# Designing a minibinder for 3-hydroxybutyryl-CoA dehydratase

The target is 3-hydroxybutyryl-CoA dehydratase: MSAPVLADLEVGQEIGSREVVLDRARLVRYAGASGDFNPIHWNERFATEVGLPGVIAHGMLSMGVAAPLVEEWAGDPGAVVDYQTRFARPVPVPDPGTAALTVTGVVGALDPEAGTARIDLTVALDGVRVLAKTQAVVRLA

The starting minibinder is: RREPVVRIPKRESRKPMREDIAAEYGPEAAAQISASIDTYIENAAAAGGVMPSDDDHVVVLLRELRRLERLARR

This is the structural model for those sequences.
Amino acid sequence: MSAPVLADLEVGQEIGSREVVLDRARLVRYAGASGDFNPIHWNERFATEVGLPGVIAHGMLSMGVAAPLVEEWAGDPGAVVDYQTRFARPVPVPDPGTAALTVTGVVGALDPEAGTARIDLTVALDGVRVLAKTQAVVRLA
Amino acid sequence: RREPVVRIPKRESRKPMREDIAAEYGPEAAAQISASIDTYIENAAAAGGVMPSDDDHVVVLLRELRRLERLARR
């Protein structure tokens, strides 16, 4: 797939959609990689005692696994010059089982003078958005 | 290739999330989620990654997030 061309884009255009599957083992590995060992991400009893429905994914992991949709669409991870989100809802990850996040990207704004497109990401679990204001700014030729 | 602009979110920019989580799951759950995010941000800054800024946006290096995610798979 060739890289998208700014002049060919329209606001409202969908750039793609994909499913990202999380399981407990992945959360454990992410805890180790990130250094974020808060028990809400690996200890069911603790997460339940503090009021959560169970163990939840790191918010930053959810943000991180959503980015490849944009990076792959752009054909260059370095084209993403800004990336932001607000963590809206926890992402429970069951055991046994998985949590499947749906990531959909839409062109939200175009800036021909800057040479950029803003991609608005919808990240949802079971149809409920878990990240709000999730936006990537991509510089295109 | 140009590196993304990296900004660590200010604690105040997460207030709406804390209020929503506290209303639905209780104040203790909200506190733990906030502490988890703060820990990640502090660890990234200490490791020479994301540096704090005055902006309200959460800006995280895509490459750093992917690097950590890849390490978590190993």

All structures and outcomes here come from computation, and none was measured in an experiment.

## The helices and the C-terminal tail

Suppose S13Q/Y25S/S36K/R73F is introduced into the binder: what happens to binding? Binder S13 grazes target R86, Y25 rests on target L52, P53 and P90, S36 hydrogen-bonds to target D36 and H41, and R73 lies against target R26.

Binding is predicted to weaken, so the starting sequence remains the working design. The variant cannot be placed reliably on the target. Losing the tyrosine ring or crowding the serine's polar site could be responsible.

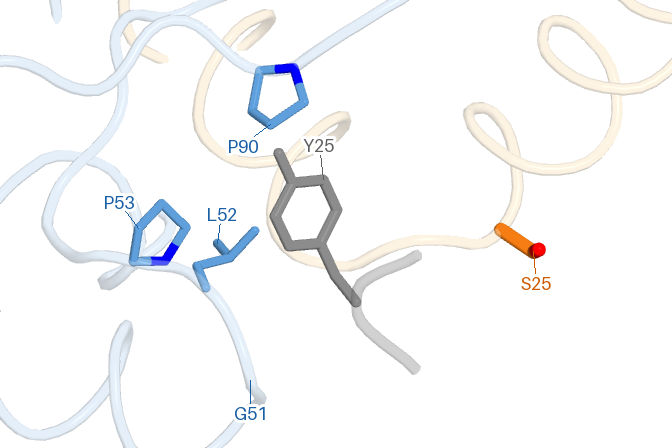
Y25S is overlaid on the earlier pose near target L52, P53 and P90, with the old side chain gray, the new one orange and target residues blue. In every panel, a dashed line is a polar contact in that particular model; a bond that most other predictions lack is treated as absent in the text.

Should we worry that S13Y/Q32W/L68N/A72W might harm binding? Binder S13 lightly touches target R86, while Q32 hydrogen-bonds to target N38 and contacts I40 and F46. Binder L68 covers target Y30, A33 and S34, and A72 meets target R29 and Y30.

Yes, binding is predicted to worsen, and the variant is dropped. Its binding position is uncertain, though tryptophan may be too bulky at either site and asparagine offers less nonpolar surface than leucine.

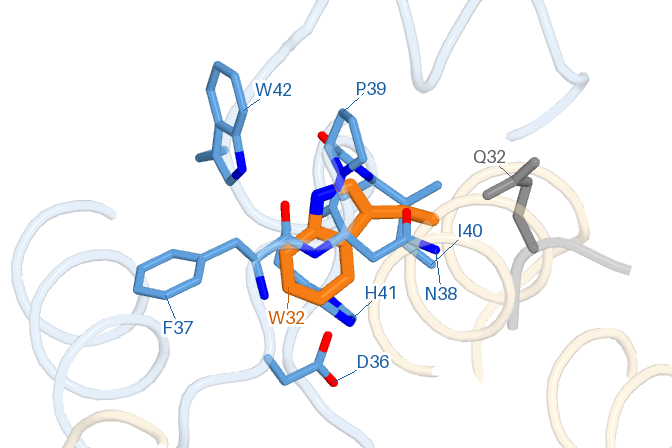
Q32W is overlaid on the earlier pose near target N38, I40 and H41.

What is the effect of A29L/Q32M/R66L/A72Y on binding? Binder A29 and A72 make backbone hydrogen bonds to target V50 and R29, respectively. Binder Q32 bonds to target N38, and R66 forms a salt bridge with target E71.

Negative, by prediction, so the working design stands. No dependable complex emerges. Methionine lacks glutamine's amide and leucine cannot form a salt bridge, either of which might matter.

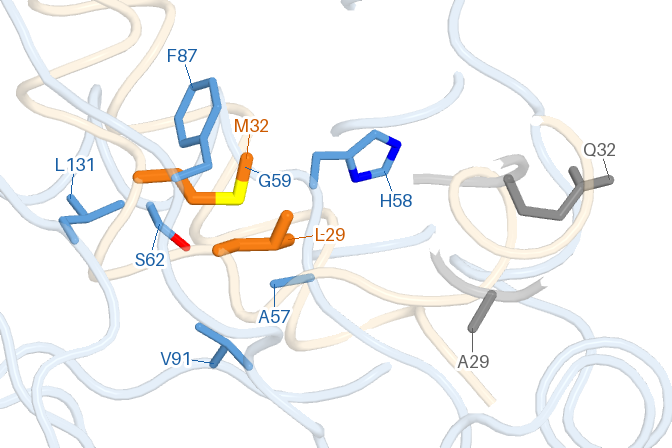
Q32M and A29L are overlaid on the earlier pose, with target H58, F87 and V91.

Does V59M/R66I/L71W/R73Y reduce affinity for the target? Binder V59 brushes target Y83, R66 pairs with target E71, L71 rests on target A33, and R73 sits against target R26.

Yes, predicted affinity falls, and the variant is set aside. Its contacts cannot be read with confidence. Giving up the salt bridge is one possible cost among the four changes.

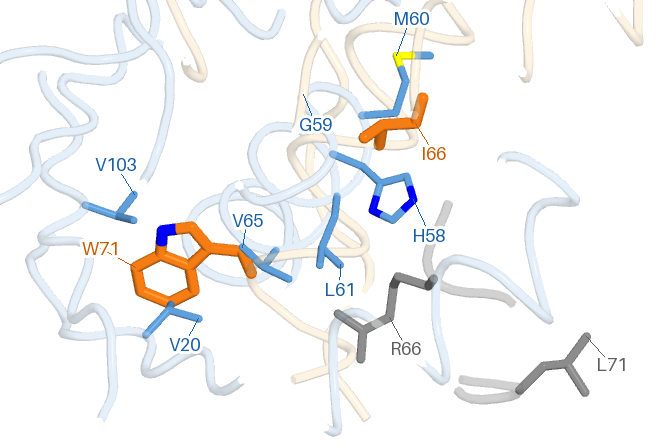
R66I and L71W are overlaid on the earlier pose, with target M60, L61 and V65.

## Around the target's V80 to Y83 segment

Would the binder bind better or worse after V59K? Binder V59, in the second strand, makes only glancing contact with target Y83.

Worse, the prediction suggests, so valine stays. The variant has no well-defined placement. Since valine contributes so little direct contact, it may instead support the binder's fold, as branched side chains often do in strands.

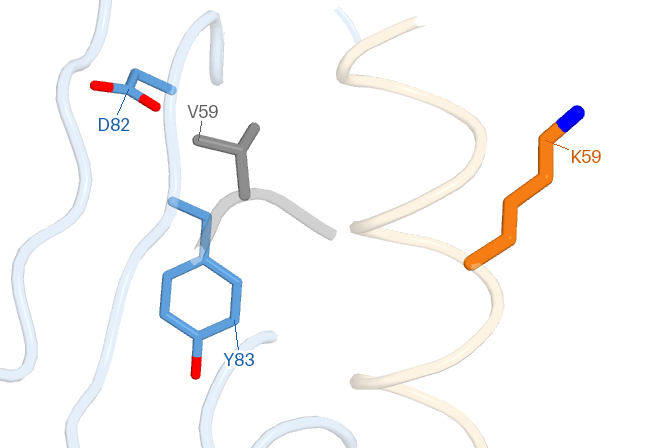
V59K is overlaid on the earlier pose beside target D82 and Y83.

Suppose the binder receives P4M/M17L/H57Q/L62Y: how does binding respond? Binder P4 touches target V81, M17 lies on target F87, and L62 sits against target V80 and Y83. Binder H57 has no consistent partner.

Binding is expected to weaken, and none of these substitutions is kept. The arrangement of the complex is unclear. Tyrosine might crowd the leucine's site, but its effect is not isolated.

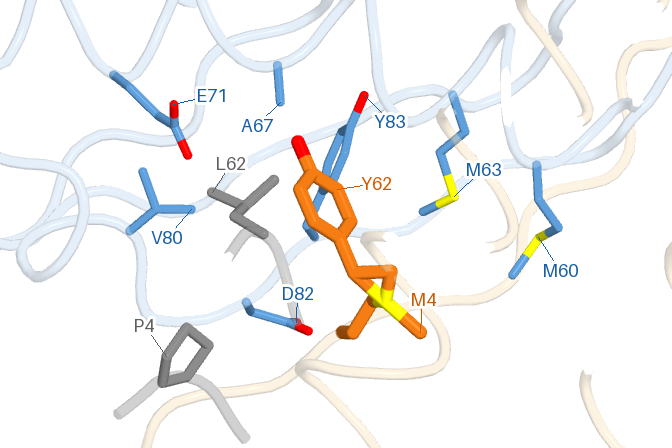
L62Y and P4M are overlaid on the earlier pose near target M63, V80 and Y83.

## Around target R26 and D36

Is there reason to fear that Y25L/A29Q/N43D/E69M spoils binding? Binder Y25 and A29 both touch target L52, N43 hydrogen-bonds to the backbone of target S34, and E69 forms a salt bridge with target R26.

Yes, modelled binding worsens, and the working design is unchanged. Without a trustworthy structure, chemistry offers only suggestions: aspartate lacks asparagine's hydrogen-bond donor, and methionine cannot balance the target arginine's charge.

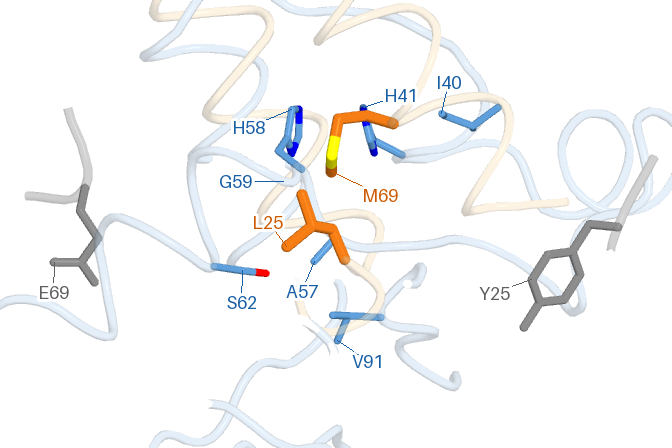
Y25L and E69M are overlaid on the earlier pose, with target I40, H41 and H58.

What does R73A do to binding? Binder R73, in the tail, presses against target R26 although both are positively charged.

Negative is the prediction, so arginine stays. The variant's position on the target is unresolved. Relieving charge repulsion sounds helpful, but the long side chain may supply packing or local stability that outweighs it.

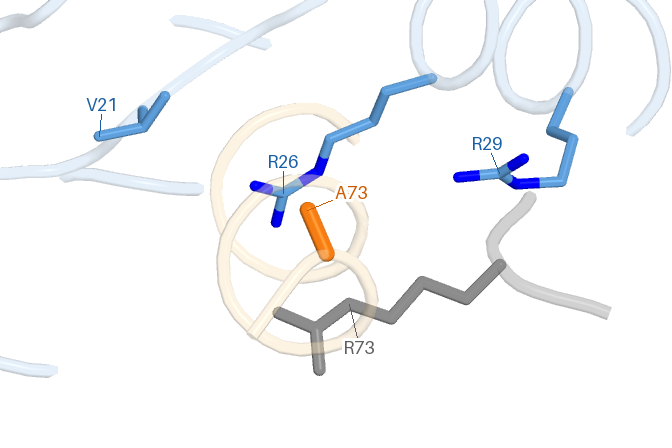
R73A is overlaid on the earlier pose near target R26 and R29.

Does I33V/T39H/Y40F/M51L lower the binder's affinity? Along the binder's second helix, I33 touches target I56, T39 touches target D36, and Y40 lies on target M60. Binder M51, in a loop, has no lasting target contact.

No, predicted affinity rises greatly, and this variant becomes the working design. Binder H39 keeps the contact with target D36 and adds a hydrogen bond to the backbone of G35. Binder F40 still covers target M60, V33 only skims target I40 and I56, and L51 remains without a partner. Elsewhere, binder V6 gains contact with target M63 and Y83, and binder R7 with target D82.

Histidine's longer reach may suit this polar loop, and a ring without a hydroxyl may suit the nonpolar methionine. The four substitutions arrive together, however, so none can take the credit alone.

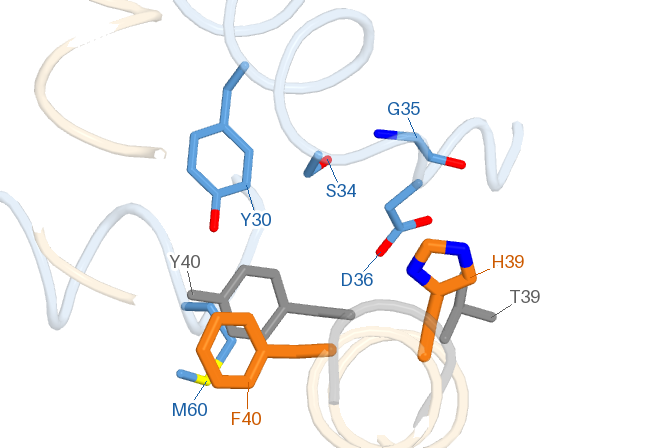
T39H and Y40F are shown with target G35, D36 and M60.

## The binder's N-terminal loop and second strand

Would binding be better or worse with P4W? Binder P4 rests on target V81, just ahead of the binder's first strand, which pairs with a target strand.

Far worse, according to the prediction, so proline stays. Binder W4 touches target G78, V80 and V81 and hydrogen-bonds to the G78 backbone. These added contacts do not explain the loss. Proline's rigidity may help position the neighboring strand.

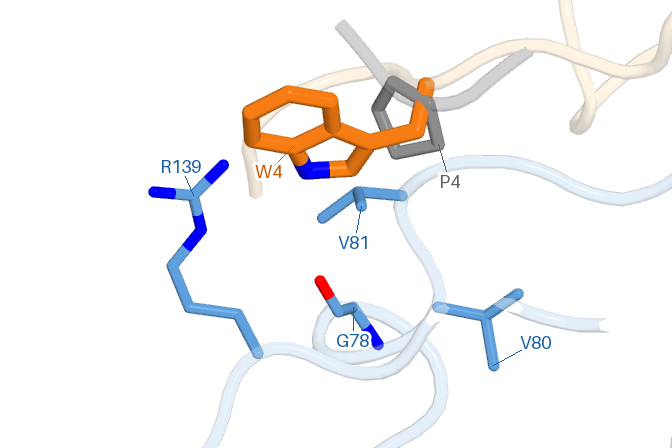
P4W is shown with target G78, V80, V81 and R139.

Suppose P4M is made on its own: what happens to binding? It replaces the same binder proline that lies against target V81.

Binding is predicted to weaken, and the working design keeps P4. Methionine makes only faint contact with target V80 and V81. Both replacements free up the backbone and add bulk, consistent with a preference for a compact, constrained residue here.

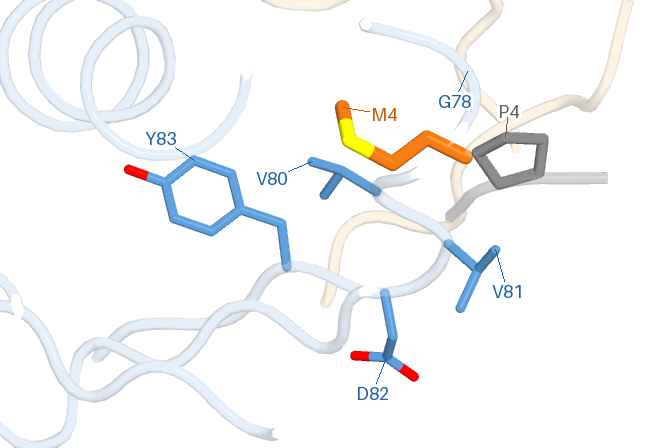
P4M is shown with target V80, V81 and D82.

Should we worry about L61S damaging binding? Binder L61 lies in the second strand and makes no sustained contact with the target.

No, it is predicted to enhance binding, and it joins the working design. Serine has no steady target partner either, but contacts shift elsewhere. Binder H39 gains a hydrogen bond to target D36 while losing its packing against G35. Binder Q32 reaches target V50, P4 moves from target V81 to G78, and Y25 loses target G51. The benefit is probably indirect, perhaps a small adjustment in how the binder sits.

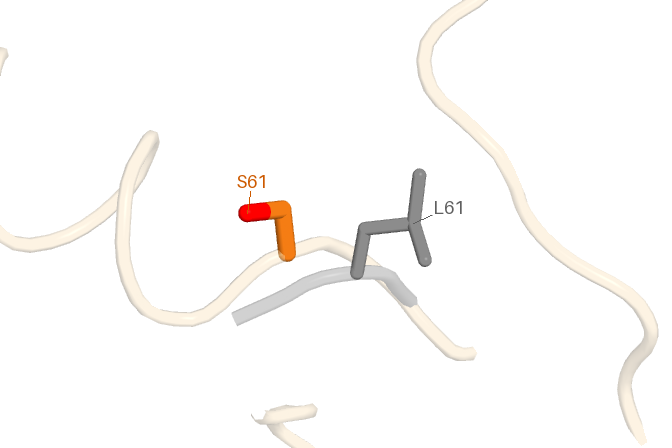
L61S is shown with no target residue close enough to draw.

## The third helix and its neighbors

How does L65F/L68Y/E69Y/L71V affect binding? Binder L65 contacts target M63, G64 and Y83, L68 covers target A33 and S34, and L71 touches target A33. Binder E69 pairs with target R26 and lies against G64 and V65.

Negatively, as computed, so the variant is not kept. Binder F65 adds target M60 and V71 holds on to target A33, but Y68 retains only target S34. Binder Y69 touches target G64 and P68 without the salt bridge, and binder N43 loses a hydrogen bond to target G35. The lost polar interactions may outweigh the extra aromatic packing.

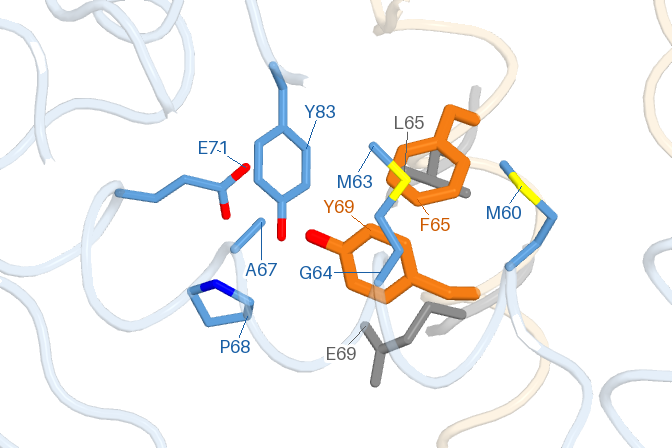
E69Y and L65F are shown with target M60, M63, G64, P68 and Y83.

Does L68W reduce affinity for the target? Binder L68 sits against the small target residues A33 and S34.

Yes, predicted affinity drops sharply, and leucine stays. Tryptophan touches the same two residues, but binder P4 loses target G78, P9 loses target F87, and R73 loses its backbone hydrogen bond to target R29. The large ring may shift the binder enough to disturb distant contacts.

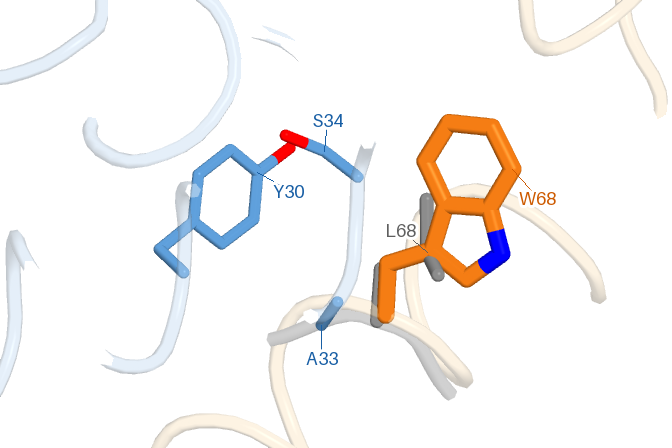
L68W is shown with target Y30, A33 and S34.

Would the binder do better or worse after I21L/F40N/L68I/R74W? Binder I21 rests on target P90, F40 on target M60, and L68 on target A33 and S34. Binder R74 lies against the similarly charged target R29.

Much worse, in the prediction, and the variant is discarded. Binder N40 still touches target M60 and now hydrogen-bonds to target Y30 and D36. Binder L21 only grazes target A88 and P90, I68 adds target Y30, and W74 makes a backbone hydrogen bond to target R29. The new bonds may not repay the loss of an aromatic ring and the looser fit at target P90.

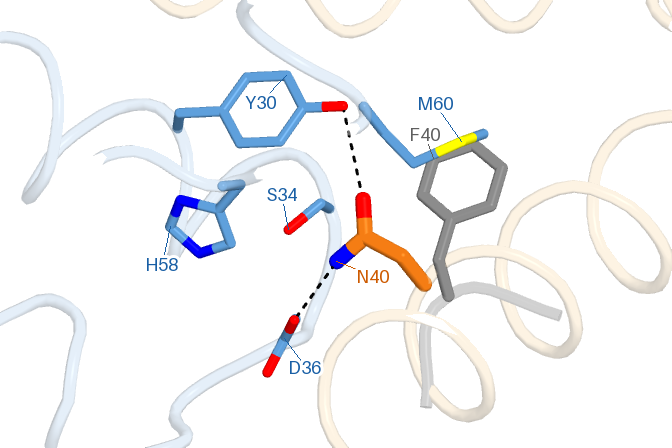
F40N is shown with target Y30, D36 and M60.

Suppose Q32F/V33F/L68F/L71Q is introduced: what becomes of binding? Binder Q32 bonds to target N38 through both backbone and side chain, and V33 skims target I40, L52 and I56. Binder L68 touches target A33 and S34, and L71 also meets target A33.

Binding is expected to weaken, so the working design stands. Binder F32 keeps its packing and backbone bond but loses the side-chain bond to target N38. Binder F33 reaches target I56, F87 and P90, F68 adds target Y30, and Q71 stays on target A33. Elsewhere, binder R7 loses a hydrogen bond to target Q84, and P9 loses target F87. Added bulk may again come at the expense of specific interactions.

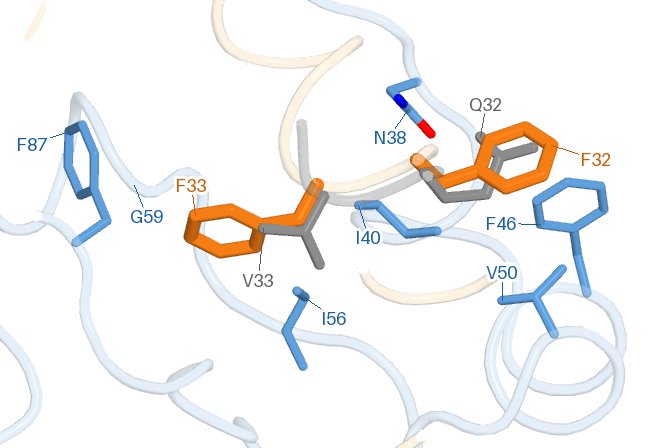
Q32F and V33F are shown with target N38, I40, F46, I56 and F87.

## The whole interface

The best design carries I33V/T39H/Y40F/M51L/L61S and is predicted to bind far better than the start, in a confidently modelled complex: RREPVVRIPKRESRKPMREDIAAEYGPEAAAQVSASIDHFIENAAAAGGVLPSDDDHVVVSLRELRRLERLARR

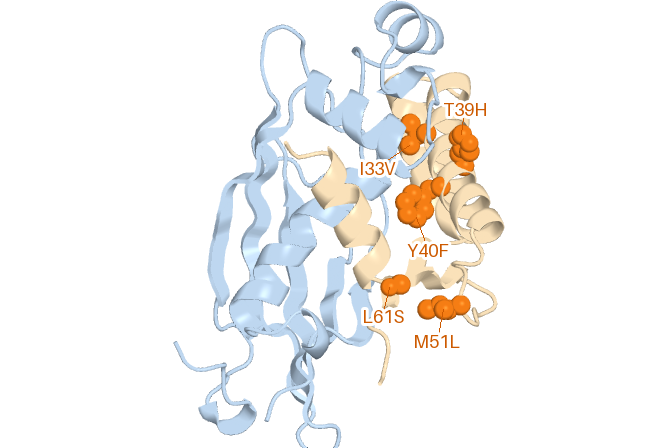
The whole final complex is shown with the target pale blue, the binder pale orange and the side chains that differ from the start as orange spheres.

The predictions favor a binder whose V5 and R7 pair through the backbone with target V81 and Y83, with R7 also forming a salt bridge to target D82. Just ahead of this strand, proline at position 4 is preferred to methionine or tryptophan.

Nonpolar and aromatic side chains carry much of the modelled packing. Binder M17, I21, Y25 and I37 cover the patch formed by target L52, P53, F87 and P90, and binder F40 covers target M60. Binder leucines 62 and 65 meet target Y83, while leucines 68 and 71 meet target A33.

The target's polar loop from S34 to N38, together with H41, is matched by hydrogen-bonding side chains at binder Q32, S36, H39 and N43. Binder E24, R66 and E69 supply opposite charges for target R89, E71 and R26, respectively. These roles rest on modelled contacts and grouped substitutions, so their individual importance is uncertain.

The single substitutions give the clearest guidance: the predictions favor serine over leucine at binder position 61, and disfavor tryptophan at 4 or 68, methionine at 4, lysine at 59 and alanine at 73. More tentatively, they argue against trading salt bridges or hydrogen bonds for bulk, even when the larger side chain touches more of the target.